Biochemist: What is the target?

Structural biologist: A FeoA family protein from Candidatus Colimorpha enterica, possibly just one domain. The site includes helical residues such as I25, R28, L32 and D67, strand residues around A53 and V60 to V63, and loop residues S46 to L48, P51 and R64.

Biochemist: Here is the target sequence: MTRKMSELKPGQSGRVTELHNTGDIRRRLLDLGFTPGSVVRCIGKSPLGDPTAFSVKGTVIAVRRADSEKITVAAEERKDNYR

And the starting antibody Fv, numbered sequentially along each chain: VH: EVQLQQSGPELVKPGASVKMSCKASGYAFDFQEMHWNKQSHGKSLEWIGYIIPIYDETGYNHKFKGKATLTVDKSSSTAYMDVRTLTSEDSAVYYCGRTVVFYIKYWGQGTTLTVSS VL: DVLMTQTPLSLPVSLGDQASISCRSSQTLLHSNGNHSLEWYLQKPGQSPKLLIYKASNLESGVPDRFSGSGSGTDFTLKISRVEAEDLGVYYCFQGFQIPHTFGGGTKLEIK

Computed backbone of the complex, before any changes:
């Protein structure tokens, strides 16, 4: 069950499976921990509709849809308390 | 810990330009919005614009387009604002501000710009 | 541009009083996701602004719970249930809904 990271809604998490990004953006996403096996969480969308904020390894960044749609995740369902 | 450290006060003459800096801590700088705001003495804040370093994307308040230029050096996690053709109306405290989830959470300490002959 | 109108401009209080500050936008700040792009900041004398409330009603981490934000659409309110000396300064509302982003004119909370 893989999906695009861009499809995660606020509060949802996924485990990174593949990155199809290229160039400098790929390098920086990998450096920040968007690596296969890492858990990412969707935090919220910009008031303007793009970009979306994601959390990985305790860091929150804004990623445009054009880049988040190139990252695949295995969706995770959790029964914990989101805030 | 200091999240944003701005460059020191500037005293400049009319007609000159000034470039002030805002150094960010942490290693997510290039994927976060950096905003700039102006506060003239005794007045409210005015939003100048933003930059997102990884996308080389800027947006400006129309009042400052052509007056202020926002740039970054990603390797040093430093944002810059260049203000040109200075007049006394540009005398103000300038703040950088860093977003978390699309609202400005962290503010620099401010850079005081005084334009005087 | 979205005009942000704050009232009152000056709010003299005694310590322990309740305080209420109004912010009105010239157009709705409501996103399609149901959130409002409205922040409240406090600027104490000689300091940079500090975030108190985000998205109209969410209390920023470390901000005392005597602060609360409410409102929707175009009308927003910041309330302080019991004013303390450290709350004195100028309060600004801010919209990040559209460019250019704009601040209210400020409300100075000061001792009578």
């Amino acid at each position: 069950m893989t999906r695009k990271m861009s499809e995660l809604k606020p509060g949802q998490s996924g485990r990174v499976t593949e990155l199809h990004n290229t160039g400098d953006i790929r390098r920086r996403l990998l450096d920040l921990g968007f690596t296969p096996g890492s858990v990412v969480r969707c935090i919220g969308k910009s008031p303007l509709g793009d970009p979306t904020a994601f959390s990985v390894k305790g860091t929150v960044i804004a990623v445009r849809r054009a880049d988040s749609e190139k990252i695949t995740v295995a969706a995770e369902e959790r029964k914990d308390n989101y805030r | 810990e200091v999240q944003l450290q701005q460059s020191g006060p500037e005293l400049v003459k009319p007609g000159a330009s000034v470039k002030m800096s805002c150094k960010a801590s942490g290693y997510a700088f290039d994927f976060q919005e950096m905003h700039w705001n102006k506060q003239s003495h005794g007045k409210s804040l005015e939003w100048i614009g933003y930059i997102i370093p990884i996308y080389d994307e800027t947006g400006y308040n129309h009042k400052f387009k052509g007056k202020a230029t926002l740039t970054v050096d990603k390797s040093s996690s430093t944002a810059y604002m260049d203000v040109r053709t200075l007049t006394s109306e540009d005398s103000a405290v300038y703040y950088c501000g860093r977003t978390v989830v699309f609202y400005i959470k962290y503010w620099g300490q401010g850079t005081t710009l005084t334009v005087s002959s | 541009d979205v005009l942000m109108t704050q009232t009152p401009l000056s709010l003299p209080v005694s310590l322990g009083d309740q305080a209420s500050i109004s912010c009105r936008s010239s157009q709705t700040l409501l996103h399609s996701n149901g959130n409002h792009s409205l922040e409240w900041y406090l600027q104490k004398p000689g300091q940079s602004p500090k975030l108190l409330i985000y998205k109209a009603s969410n209390l920023e981490s470390g901000v005392p719970d005597r602060f609360s934000g409410s409102g929707s659409g175009t009308d927003f309110t910041l309330k302080i249930s019991r004013v303390e000396a450290e709350d004195l300064g100028v309060y600004y509302c801010f919209q990040g809904f559209q460019i250019p982003h704009t601040f209210g004119g400020g409300t100075k909370l000061e001792i009578k």

What are we judging from?

Structural biologist: Every structure and every change in binding here is computed, with nothing measured at the bench. Each mutant is built on the running best and compared with it.

Biochemist: Would you expect VH E57->D to help this binder engage the target?

Structural biologist: Yes, it is predicted to help. This CDR-H2 residue keeps its salt bridge to target R64 and now also packs against it, while VH I52 gains contact with target P51. The shorter acid may let the loop sit closer. This becomes the running best.

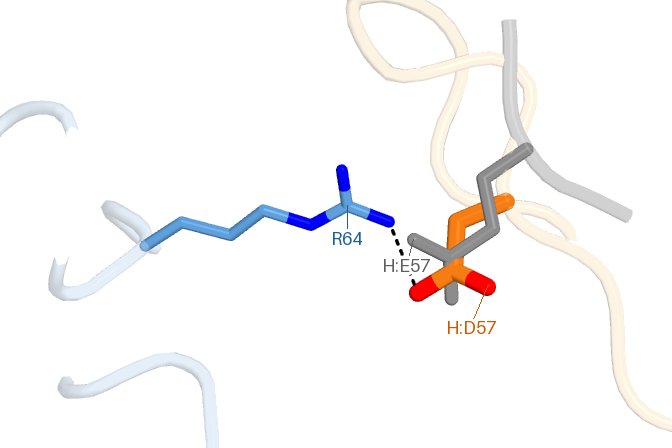
VH E57->D beside target R64, with the old side chain gray, the new one orange and target residues blue. Throughout, dashed lines are the polar contacts of just the one model drawn; only those that persist from model to model count as bonds in the text.

Biochemist: Say we engineer in VH Q32->N + VH E33->R + VL F97->Y. Gain, loss, or no real change?

Structural biologist: A predicted loss, so we drop it. In CDR-H1, VH N32 keeps the hydrogen bond to the target's V60 backbone and adds one to A62. But VH F31 loses its backbone bond to target A62, VH F102 comes off that residue, and VH I52 leaves target P51. Neither VH R33 nor VL Y97 makes steady contact. The new bond may come at its neighbours' expense, though no single mutation can be blamed.

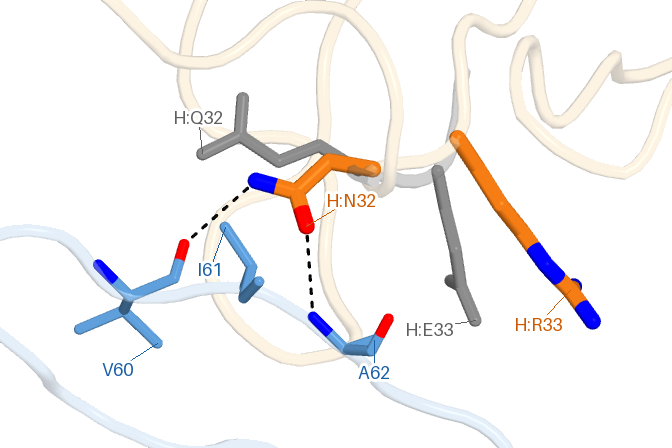
VH Q32->N + VH E33->R with target V60, I61 and A62.

Biochemist: If we make VH D30->Y + VH I52->V + VH F102->Y, do we lose affinity?

Structural biologist: Yes, predicted affinity falls sharply, and the mutant is discarded. In the running best, VH D30 forms a salt bridge with target R28, VH I52 rests on target P51, and VH F102 in CDR-H3 nestles among target K45 to P47, P51 to A53, and A62. The mutant cannot be placed reliably on the target, so its contacts are unknown.

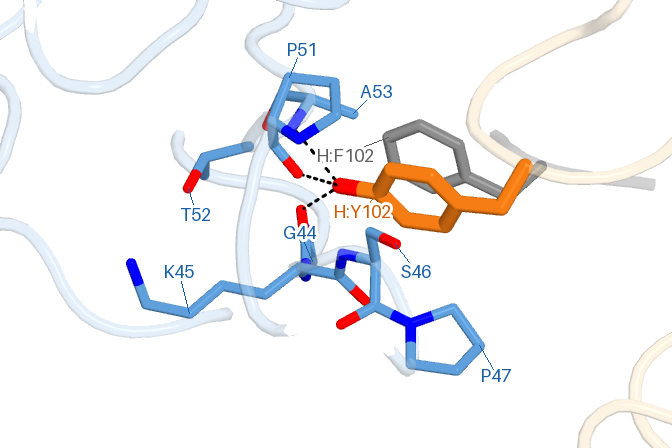
VH F102->Y near target G44 to P47 and P51 to A53.

Biochemist: Is binding enhanced by VH V101->A?

Structural biologist: Yes, enhanced in the model. This CDR-H3 valine packs against target I43, whereas alanine only grazes it, along with target A53 and V60. Meanwhile VH V100 gains packing on target V60. Trimming one side chain perhaps lets its neighbour settle in. We carry this forward.

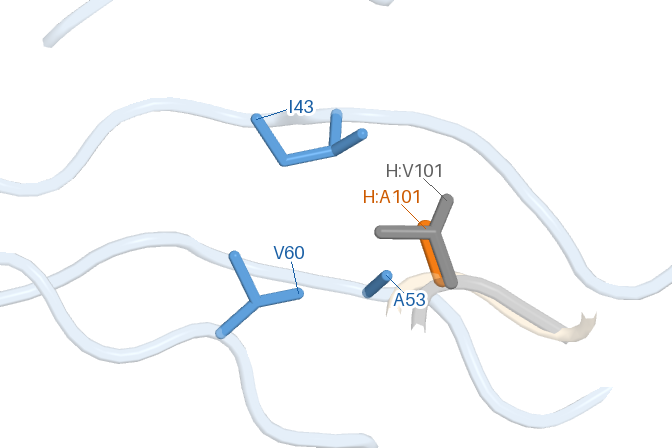
VH V101->A with target I43, A53 and V60.

Biochemist: Is binding lost with VH E33->F?

Structural biologist: No, it's predicted to be preserved. The glutamate has no steady contact, while the ring reaches target P51 and A62, and VL H31 gains a hydrogen bond to the target's S46 backbone. Why these additions bring no benefit is unclear. The running best stands.

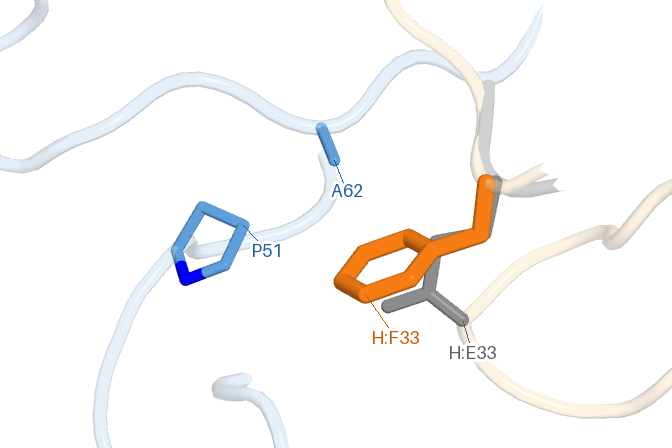
VH E33->F with target P51 and A62.

Biochemist: How's binding affected by VH F31->L + VH Y50->G + VL I99->T?

Structural biologist: Very negatively, by prediction, and we leave it behind. Beforehand, VH F31 lies against target R28, L29, L32 and I61, VL I99 packs on target L48, and VH Y50 brushes that same leucine. Afterwards no trustworthy binding arrangement emerges. All three mutations remove nonpolar bulk, a plausible cause, but their shares can't be separated.

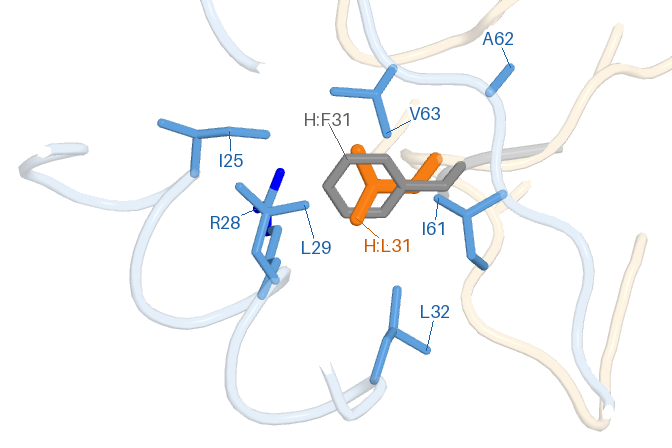
VH F31->L among target residues including R28, L29, L32 and I61.

Biochemist: Would you expect VL L59->R to help engagement?

Structural biologist: No, modelled engagement seems unaffected. This CDR-L2 position has no steady contact as leucine or arginine, so the charge presumably finds no partner. It isn't kept.

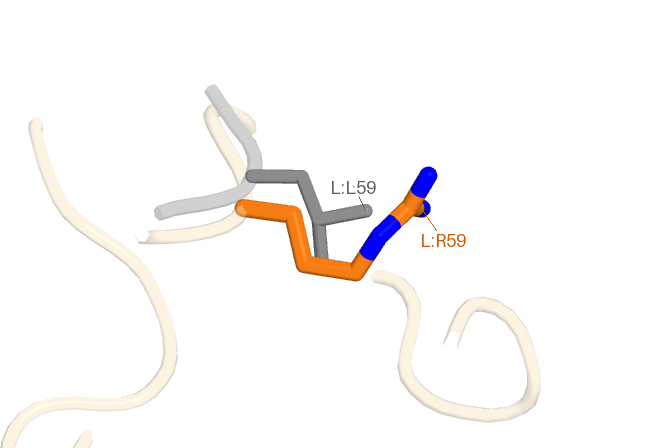
VL L59->R, with no target residue near enough to draw.

Biochemist: Say we introduce VH F102->Y alone. Gain, loss, or no real change?

Structural biologist: A large predicted loss, so phenylalanine stays. Tyrosine occupies the same pocket and forms hydrogen bonds to the target backbone at P51, T52 and A53, but no longer packs on target T52 or A62. Burying a hydroxyl means stripping off its water and finding it room, which may cost more than the bonds repay. This mutation could be enough to explain the poor showing of the triple mutant containing it.

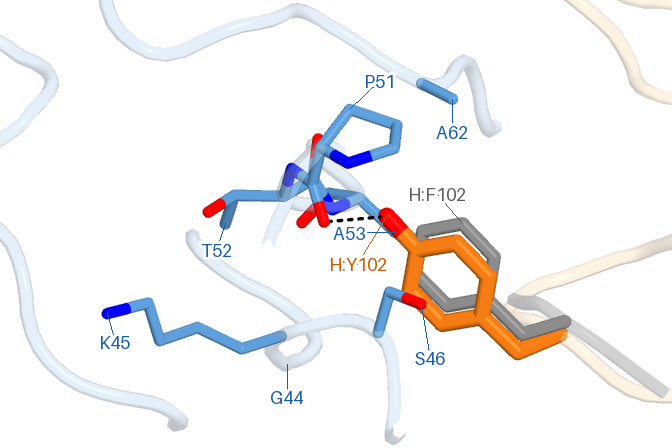
VH F102->Y among target G44 to S46, P51 to A53, and A62.

Biochemist: If we make VL S37->Y, do we lose affinity?

Structural biologist: No, predicted affinity holds about level. The CDR-L1 serine hardly reaches target P47, whereas tyrosine packs against it, and VL H31 gains a hydrogen bond to that proline's backbone. Aromatic rings often suit proline, yet there is no clear gain, so the running best is unchanged.

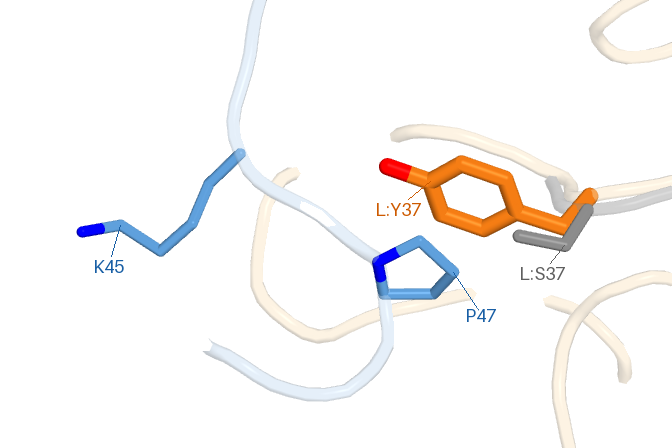
VL S37->Y with target K45 and P47.

Biochemist: Is binding enhanced by VL E60->D?

Structural biologist: No, essentially unaltered in the prediction. Neither acid at this CDR-L2 position makes steady contact, so length probably matters little. We keep glutamate.

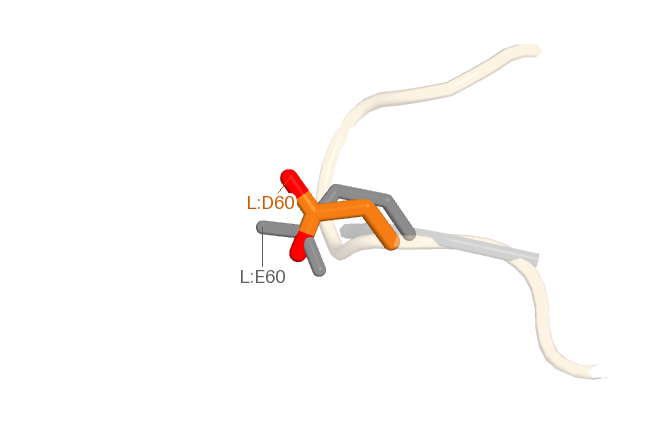
VL E60->D, with no target residue within drawing range.

Biochemist: Is binding lost with VL S32->D?

Structural biologist: No, it's expected to be preserved. Although it lies in CDR-L1 next to VL H31, neither serine nor aspartate engages the target steadily. Serine stays.

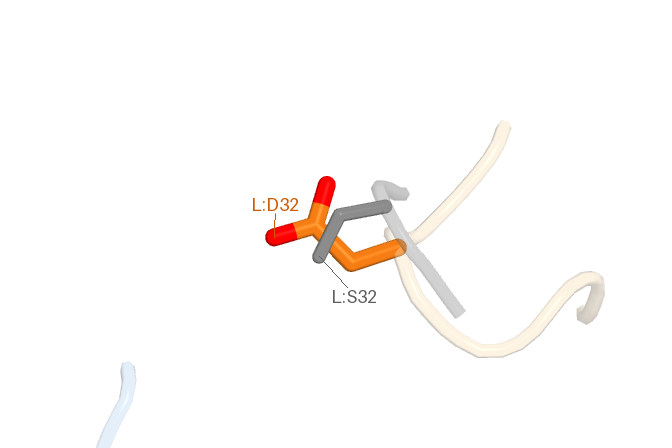
VL S32->D, with no target residue close enough to show.

Biochemist: How's binding affected by VH T99->D?

Structural biologist: It isn't, really, according to the model. Despite belonging to CDR-H3, this position lacks lasting contact before and after. We don't adopt it.

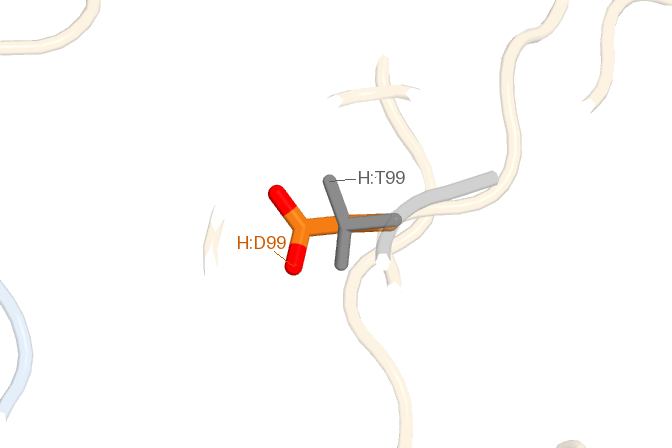
VH T99->D, with no target residue near enough to appear.

Biochemist: Would you expect VH Y27->N + VL H31->K + VL S37->Y to help engagement?

Structural biologist: Yes, it should help, the model says, and it becomes the running best. In CDR-H1, VH Y27 packs on target L32 and has a backbone hydrogen bond with target R28; asparagine loses the bond and only skims L32. VL K31 packs on target P47, as histidine does, and adds a hydrogen bond to its backbone. VL Y37 packs there too.

A firmer hold on that loop is tempting as an explanation, but VL S37->Y alone gives similar contacts without a gain. The benefit seems to need at least one of the other mutations, and the contacts don't reveal which.

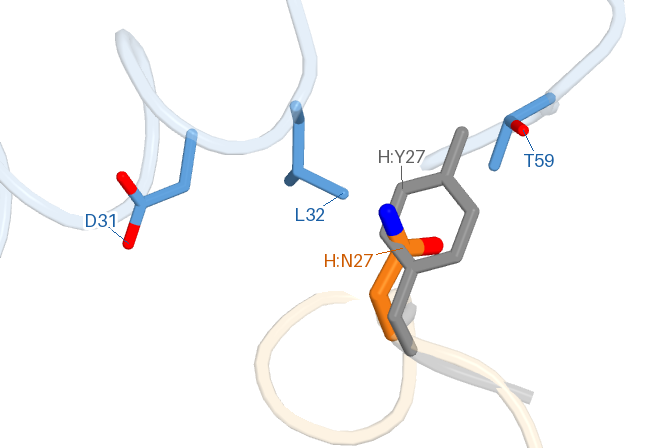
VH Y27->N near target D31, L32 and T59.

Biochemist: Say we put VH F102->Y into this background. Gain, loss, or no real change?

Structural biologist: Again a large computed loss, and it is rejected. Tyrosine makes the same backbone hydrogen bonds and gives up packing on target T52, but this time retains target A62. Losing A62 therefore can't be the general explanation; a poorly accommodated hydroxyl fits both cases.

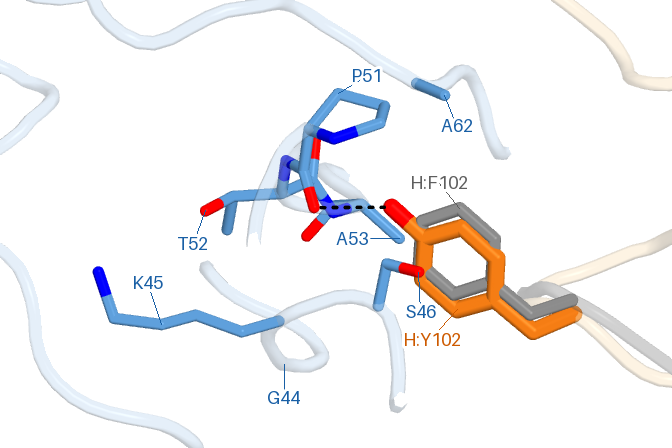
VH F102->Y with target G44 to S46, P51 to A53, and A62.

Biochemist: If we make VH Y55->L, do we lose affinity?

Structural biologist: Yes, predicted affinity drops steeply. This CDR-H2 tyrosine packs on target I25, R64 and D67, hydrogen bonding to D67 and the R64 backbone. Leucine packs on target P51 and R64 but makes neither bond, and VH D57 loses its salt bridge to target R64. Here the ring and hydroxyl appear to anchor a polar network. Tyrosine stays.

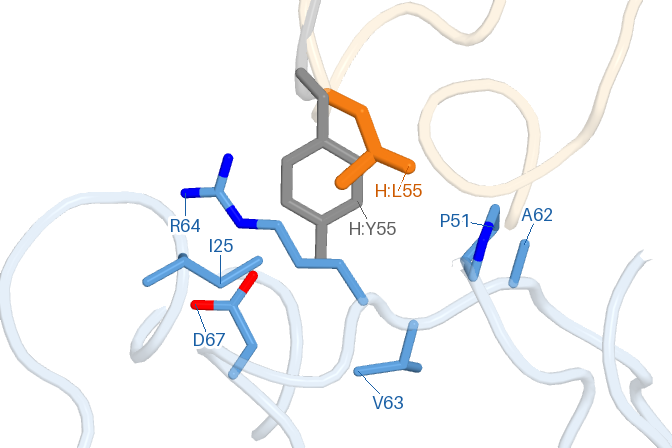
VH Y55->L near target I25, P51, A62 to R64, and D67.

Biochemist: Which design comes out best overall?

Structural biologist: The one carrying VH Y27->N + VH E57->D + VH V101->A + VL H31->K + VL S37->Y. It is predicted to bind far better than the start, with a confidently modelled interface.

Its sequence is: VH: EVQLQQSGPELVKPGASVKMSCKASGNAFDFQEMHWNKQSHGKSLEWIGYIIPIYDDTGYNHKFKGKATLTVDKSSSTAYMDVRTLTSEDSAVYYCGRTVAFYIKYWGQGTTLTVSS VL: DVLMTQTPLSLPVSLGDQASISCRSSQTLLKSNGNHYLEWYLQKPGQSPKLLIYKASNLESGVPDRFSGSGSGTDFTLKISRVEAEDLGVYYCFQGFQIPHTFGGGTKLEIK

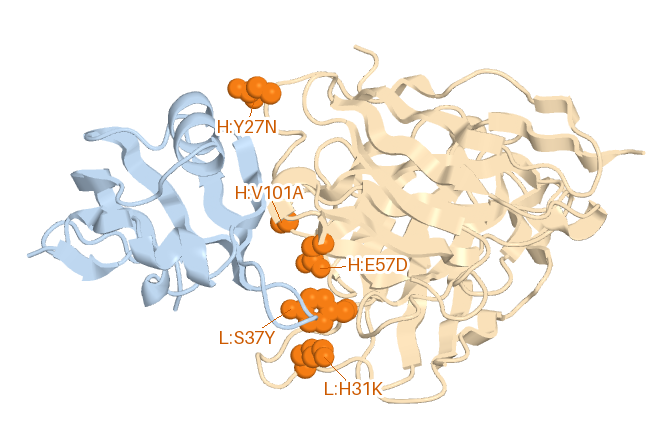
The whole final complex, with the target pale blue, the binder pale orange and side chains differing from the start as orange spheres.

Biochemist: So what does this target want from a binder?

Structural biologist: The predictions favor phenylalanine at VH 102, in the pocket between target K45 and A53, and tyrosine at VH 55, bonding to target R64 and D67. They prefer the shorter acid at VH 57 beside target R64, and a small residue at VH 101, with VH V100 on target V60.

Other contacts look worth keeping, though they aren't tested singly: VH F31 on the nonpolar patch around target L29, L32 and I61, VH D30 pairing with target R28, VH Q32 bonding to the target's V60 backbone, and VH I52 on target P51. VH Y50 and VL I99 cover target L48, while VL K31 and Y37 hold target P47, a pair favored in combination with VH N27.

The predictions argue against a hydroxyl at VH 102, leucine at VH 55, and shrinking several nonpolar contacts together. Changes away from the contact surface offer little, and extra hydrogen bonds alone don't promise better predicted binding.